# Designing a minibinder for a phage tail tube assembly chaperone

The target was a phage tail tube assembly chaperone from Liquorilactobacillus nagelii, possibly just one domain of it.

Target sequence: MKILQKEFSSKSFEVKASNKNMRKAYKMQLVMAKAGDIEGKEPVLQIQQALDVTNQLVDFISSVLKLDDDQLEKLDDLESEKTIKIANHIILRLMGLTDQQIKESEEEQKKEEKK

Starting binder: EKEMTLDERVDKKLEEIKEQQKELKEKSKEYKKLIEEVPKAFGGNPNPPEPFDKELKKKLLEAQQDFMAVLKKYFKQPLDITAEELELIEKRSQ

Here is the predicted structure of the unmutated complex.
Amino acid sequence: MKILQKEFSSKSFEVKASNKNMRKAYKMQLVMAKAGDIEGKEPVLQIQQALDVTNQLVDFISSVLKLDDDQLEKLDDLESEKTIKIANHIILRLMGLTDQQIKESEEEQKKEEKK
Amino acid sequence: EKEMTLDERVDKKLEEIKEQQKELKEKSKEYKKLIEEVPKAFGGNPNPPEPFDKELKKKLLEAQQDFMAVLKKYFKQPLDITAEELELIEKRSQ
Repeated sequence: MKILQKEFSSKSFEVKASNKNMRKAYKMQLVMAKAGDIEGKEPVLQIQQALDVTNQLVDFISSVLKLDDDQLEKLDDLESEKTIKIANHIILRLMGLTDQQIKESEEEQKKEEKK
Repeated sequence: EKEMTLDERVDKKLEEIKEQQKELKEKSKEYKKLIEEVPKAFGGNPNPPEPFDKELKKKLLEAQQDFMAVLKKYFKQPLDITAEELELIEKRSQ
């Protein structure tokens, strides 16, 4: 499939819905879901986990899109919010959603947030 | 209108972190439950076959987007913590 991420390239990335990439996507979903499993007793641990999850998001994006060194530097310079959005888009595309379905879902979320 | 000491700034940020943990825990619990249904529905296979159940796929999309909205807030906090504040937080954690 073709995935476009303008932050890294004007050309689409070739991504296979391979068993390897599907396992990476499912593992990343589990990592993000477990991020909320922290007991609120140690704020330092929450900060450390946020950094660990961010590093795993970077590794996920880099490995699935097969980013080169210049593209990886661009990814490392992104805000965490954008990094999460990019990872989520890749996961949803691997699950079989189209760019249009993802866009419609994001527009629906913005209406509910009301800002 | 308010000028806060370092201790007061850290107290406020720790309180915000605790509030975010509660929301994140609730949403992650809902999301985790849904993503565990996918392997269960396909006999524990982490790579479900196509065609994927349209209704389960829709539920997963909605839960994923709801969770991502909360998760974005959660990861924004570390960027606003100064070195002084982090040092005090680490000290209090001992």

All structures and changes in binding described here came from computation, not measurement.

## Round 1

With Tyr31→Val, Lys57→Ser and Phe75→Trp, the binder was predicted to bind worse, so the starting design remained the running best. Tyr31 had hydrogen-bonded to the target's Gln29 and Lys57 to its Gly96 backbone, while Phe75 lay against its Ala50, Val53 and Ile84. The variant could not be placed reliably, leaving lost hydrogen bonds and an oversized ring as possible causes.

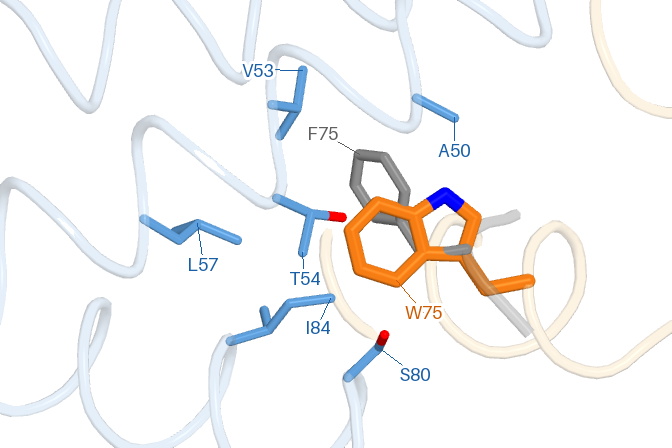
Phe75→Trp near target Ala50, Val53 and Ile84, with the old side chain gray, the new one orange and target residues blue. These views use one predicted model apiece and draw its polar contacts as dashes; the discussion ignores those that don't recur across predictions.

## Round 2

The loop mutations Pro46→Gln and Asn47→Asp left predicted binding about the same and were not kept. Position 46 made no lasting contact either way. Asp47 gave up asparagine's hydrogen bond to target Asn19 and its packing against Met22, which suggested that these mattered little.

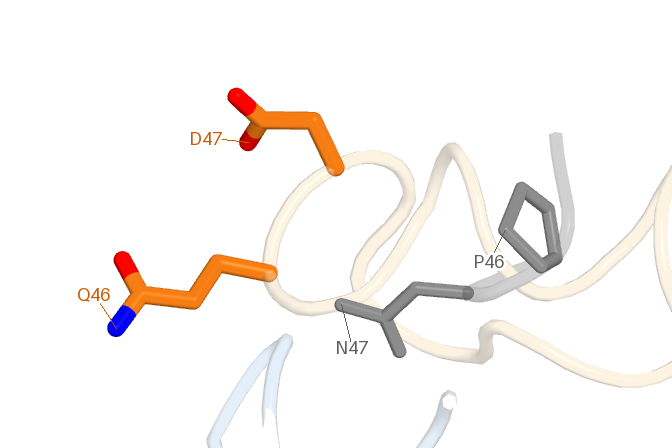
Pro46→Gln and Asn47→Asp, with the old binder laid onto the new pose and no target residue close enough to draw.

## Round 3

Phe67→Pro underperformed in silico and was dropped. The phenylalanine had covered the target's Met32 and Ala33, and without it no dependable pose emerged. Proline probably both stripped that hydrophobic cover and disturbed the binder's second helix.

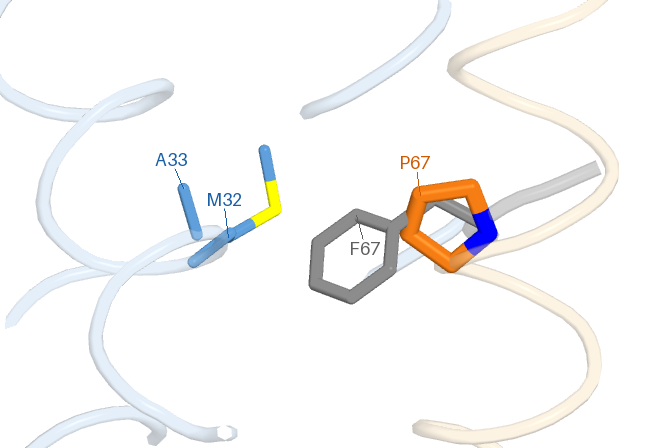
Phe67→Pro beside target Met32 and Ala33.

## Round 4

Ala69→Arg, in the second helix, was level with the running best by the score and was set aside. Like alanine, arginine only grazed the target's Gln109 and Glu113, forming no salt bridge despite the nearby acid.

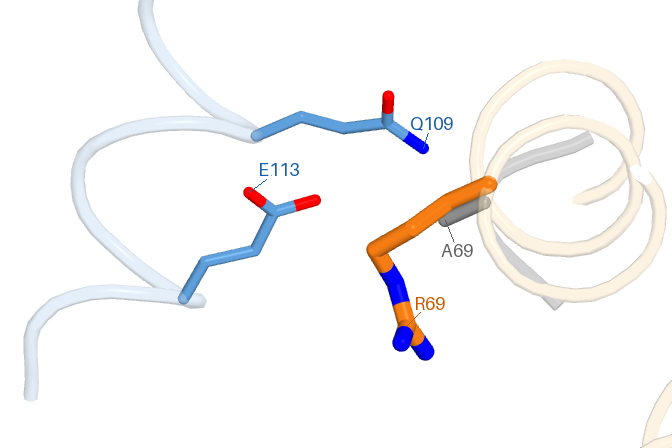
Ala69→Arg near target Gln109 and Glu113.

## Round 5

Ile35→Val was predicted to bind better and became the running best. Valine, one carbon smaller, rested against the same target residues in the first helix's path, Gln29 and Leu30. Elsewhere, binder Tyr74 gained a hydrogen bond to the backbone of target Gln46, and binder Leu86 met target Ile47. The trim may have let the helices settle differently, since the local contacts did not explain the gain.

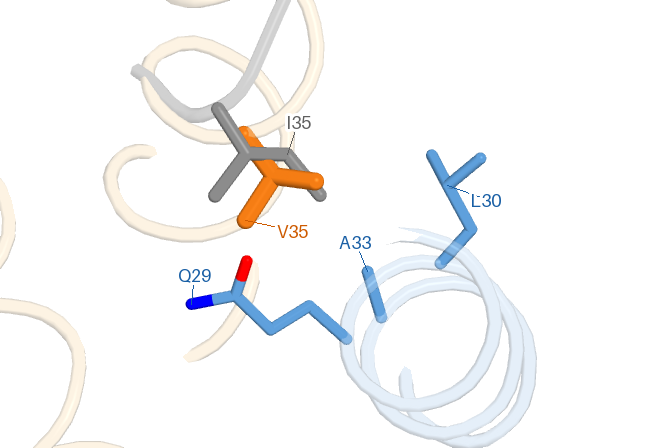
Ile35→Val with target Gln29, Leu30 and Ala33.

## Round 6

Pro46→Tyr together with Phe67→Lys was inferior by the score and was discarded. In the running best, Pro46 touched the target's Arg23 and Tyr26, and Phe67 covered its Met32, Ala33 and Gly36. The variant's pose was uncertain. A charge on that nonpolar patch was a plausible culprit, though the loop mutation could have contributed.

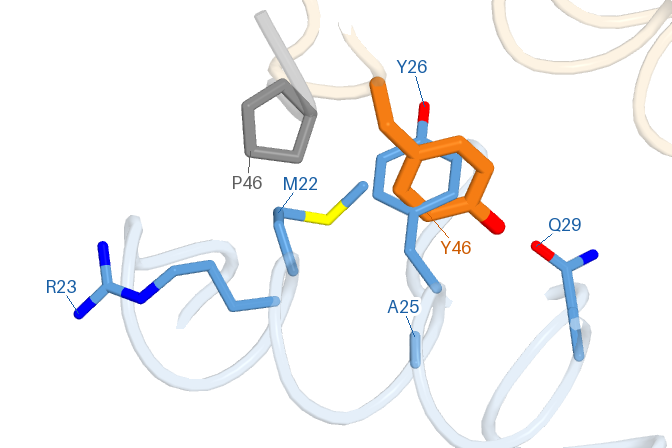
Pro46→Tyr near target Arg23 and Tyr26, with the variant laid onto the earlier design's pose.

## Round 7

Combining Leu60→Asp, Gln65→Arg and Glu90→Met gave a binder predicted to bind far worse, and it went no further. Leu60 had leaned on target Met95, Gln65 had hydrogen-bonded to target Asn88, and Glu90 had hardly reached the target. No trustworthy pose was found. Aspartate seemed the likeliest problem, since burying a charge against methionine is costly.

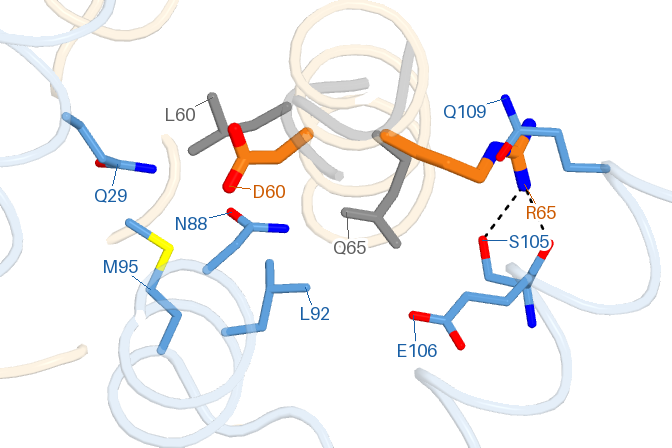
Leu60→Asp and Gln65→Arg among target Asn88, Leu92, Met95 and Gln109.

## Round 8

Leu60→Tyr, Gln64→Asn and Leu71→Phe, all in the second helix, together outperformed the running best in silico and were carried forward. Where leucine had touched only target Met95, Tyr60 also reached Leu92 and Leu97 and hydrogen-bonded to Gln29. The shorter Asn64 let go of target Gln29 but kept its bond to Asn88. Phe71 added target Ile84 to the existing Met32 contact. The larger rings probably filled the hydrophobic surface better, though no single mutation could take the credit.

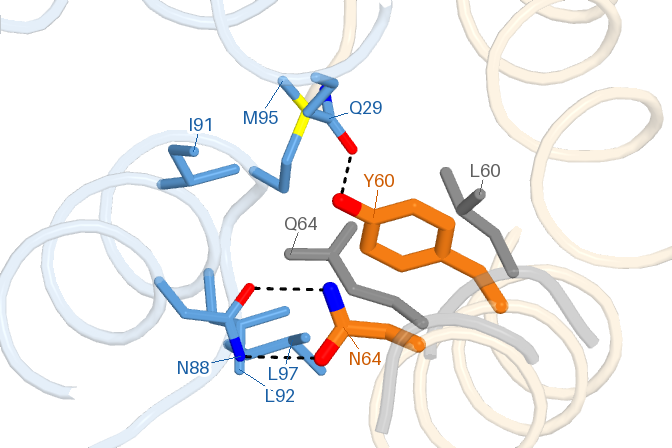
Leu60→Tyr and Gln64→Asn with target Gln29, Asn88, Leu92, Met95 and Leu97.

## Round 9

Predicted binding hardly moved with Lys29→Val, Pro49→Gln and Ala69→Ser, and none was retained. Binder position 29 stayed off the interface. In the loop, Gln49 newly hydrogen-bonded to the backbone of target Arg93 and Leu94, while Ser69 settled against target Gln109. Binder Phe75 lost some packing, perhaps offsetting these gains.

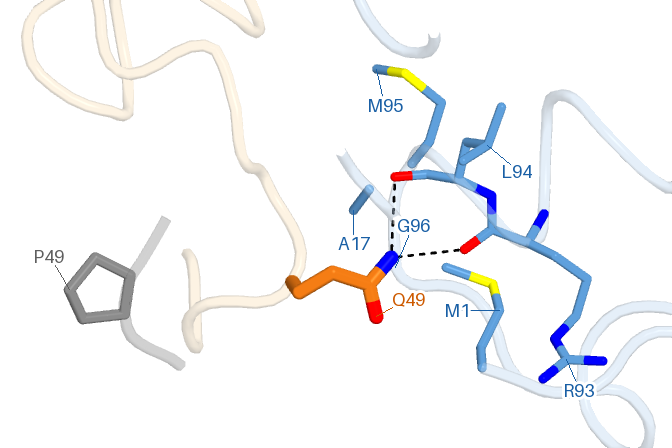
Pro49→Gln near target Ala17, Arg93 and Leu94, with the old binder laid onto the new pose.

## Round 10

Lys18→Glu and Pro49→Gln performed much like the running best in silico, so it stood. Position 18, in the first helix, had no consistent partner with either charge. This time Gln49 merely brushed target Ala17, suggesting that its earlier hydrogen bonds were not dependable.

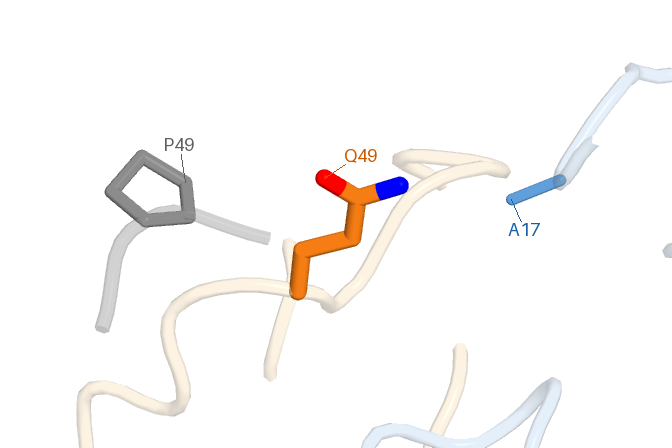
Pro49→Gln near target Ala17, with the old binder laid onto the new pose.

## Round 11

On its own, Gln65→Arg made no real difference by the score and was not adopted. Glutamine had rested on target Ser105, whereas arginine formed salt bridges with Glu108 and Glu112. Such pairs often gain little when they must compete with water. Its tolerance here, albeit in a changed binder, pointed toward the other mutations in round 7.

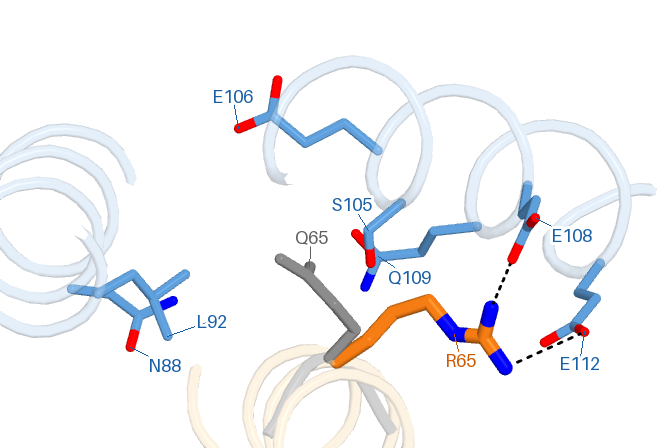
Gln65→Arg with target Ser105, Glu108, Gln109 and Glu112.

## Round 12

The pair Ile17→Met and Phe75→Met was predicted to bind far better and took over as the running best. In the first helix, Met17 kept isoleucine's contact with target Gln46 and extended to Pro43. Met75 held on to target Val53 and Ile84, exchanging Thr54, Leu57 and Ser80 for Ala50. Binder Val38 and Leu79 also gained packing, and Tyr74 bonded to the backbone of target Ala35. Flexible methionines may have allowed a snugger overall fit, but their separate effects were not tested.

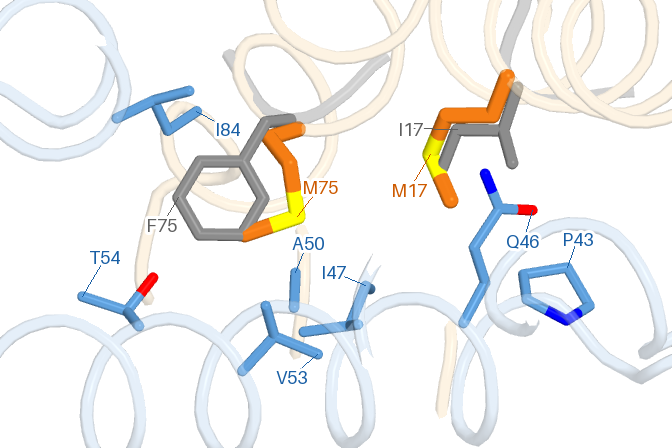
Ile17→Met and Phe75→Met with target Pro43, Gln46, Ala50, Val53 and Ile84.

## Round 13

Lys18→Glu with Ala69→Ser neither outperformed nor underperformed in silico, and both were left behind. Glu18 now made a salt bridge to target Lys41, where lysine had no partner, and Ser69 only skimmed target Gln109 and Glu113. Again, an added ion pair brought no evident benefit.

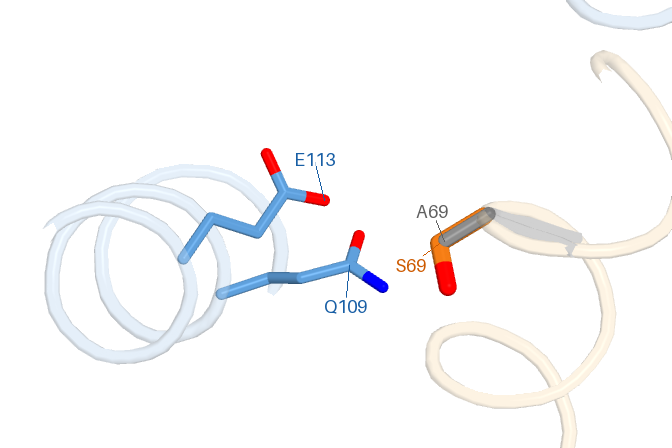
Ala69→Ser near target Gln109 and Glu113.

## Round 14

For Gln21→Arg and Lys72→Thr, predicted binding was essentially unchanged, as was the running best. Arg21, in the first helix, extended glutamine's hydrogen bonding from the backbone of target Ile38 to that of Gly36 and Gly40. The shorter Thr72 kept target Glu81 but lost Ile84. The effects may have cancelled, or both may have been small.

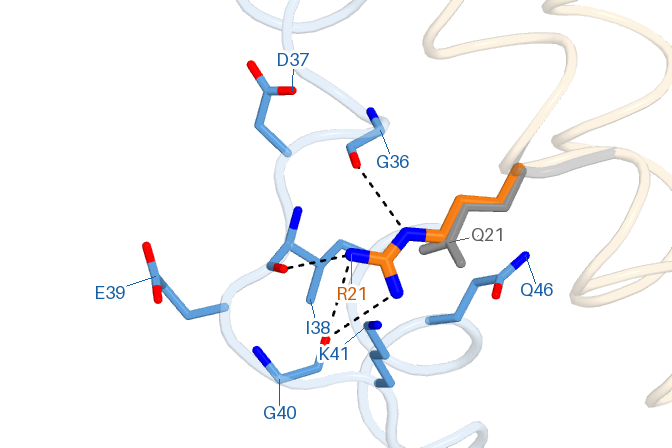
Gln21→Arg beside the backbone of target Gly36, Ile38 and Gly40.

## Round 15

Leu86→Phe, in the third helix, was comparable by the score and was passed over. Leucine had scarcely reached target Ile47, while the ring lay against both Val44 and Ile47. Extra packing there seemed to count for little.

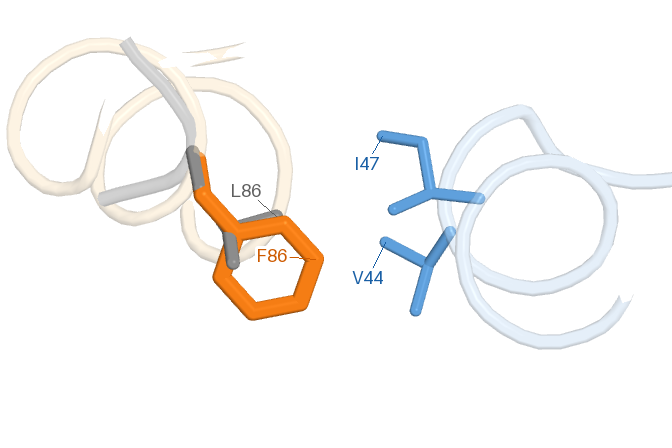
Leu86→Phe against target Val44 and Ile47.

## Round 16

A variant with Tyr31→Phe, Tyr60→Ile and Leu79→Lys underperformed badly in silico and was rejected. Phe31 and Ile60 both lacked the hydroxyls that had bonded to target Gln29. Ile60 also lost target Leu92 and Leu97, keeping only Met95. Lys79 left the nonpolar Ala50 and Leu51 of the target that leucine had covered. Any of these losses could have driven the drop.

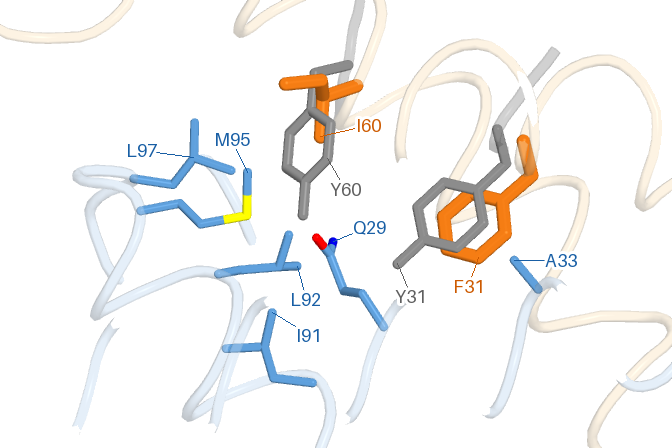
Tyr31→Phe and Tyr60→Ile around target Gln29, Leu92, Met95 and Leu97.

## Round 17

Asp66→Glu and Lys72→Val, in the second helix, were predicted to bind about as well as the running best and were not kept. Either acid sat just at the edge of target Gln109. Val72 preserved lysine's packing against target Glu81 and Ile84, suggesting that the positive charge was dispensable.

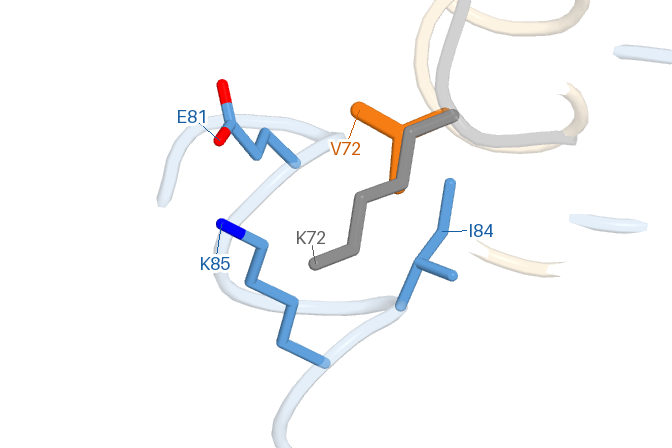
Lys72→Val with target Glu81, Ile84 and Lys85.

## What this target wants

The best design overall came from round 12 and carried Ile17→Met, Ile35→Val, Leu60→Tyr, Gln64→Asn, Leu71→Phe and Phe75→Met. It was predicted to bind far better than the start, with a confidently modelled interface.

Final binder: EKEMTLDERVDKKLEEMKEQQKELKEKSKEYKKLVEEVPKAFGGNPNPPEPFDKELKKKYLEANQDFMAVFKKYMKQPLDITAEELELIEKRSQ

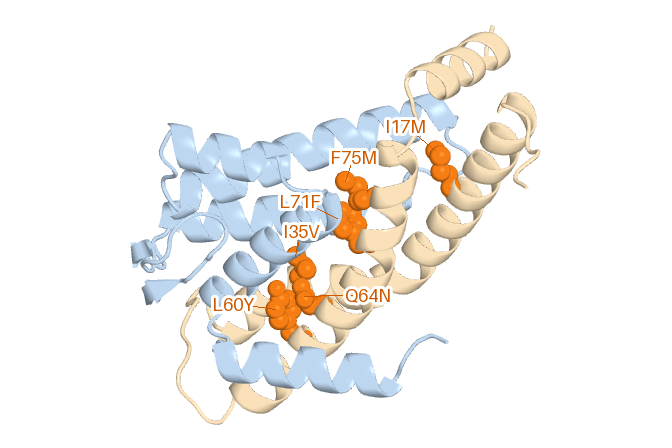
The whole final complex, with the target pale blue, the binder pale orange and side chains that differ from the start as orange spheres.

The predictions favor a largely hydrophobic face on the binder's second helix. Phe67 and Phe71 cover target Met32, Tyr60 spans target Leu92, Met95 and Leu97, and Met75 and Leu79 sit around target Ala50. On the first helix, they favor a compact valine at 35 and, alongside Met75, a long, flexible methionine at 17. The best design's polar anchors include Tyr31 and Tyr60, both bonded to target Gln29, and Asn64, bonded to target Asn88. Several of these preferences rest on mutations made together.

The predictions argue against proline at 67 and, less directly, against charges at 60, 67 or 79, tryptophan at 75, and removing the tyrosine hydroxyls. Extra salt bridges from 18 or 65 and substitutions at 49, 69, 72 or 86 offered no clear computed gain.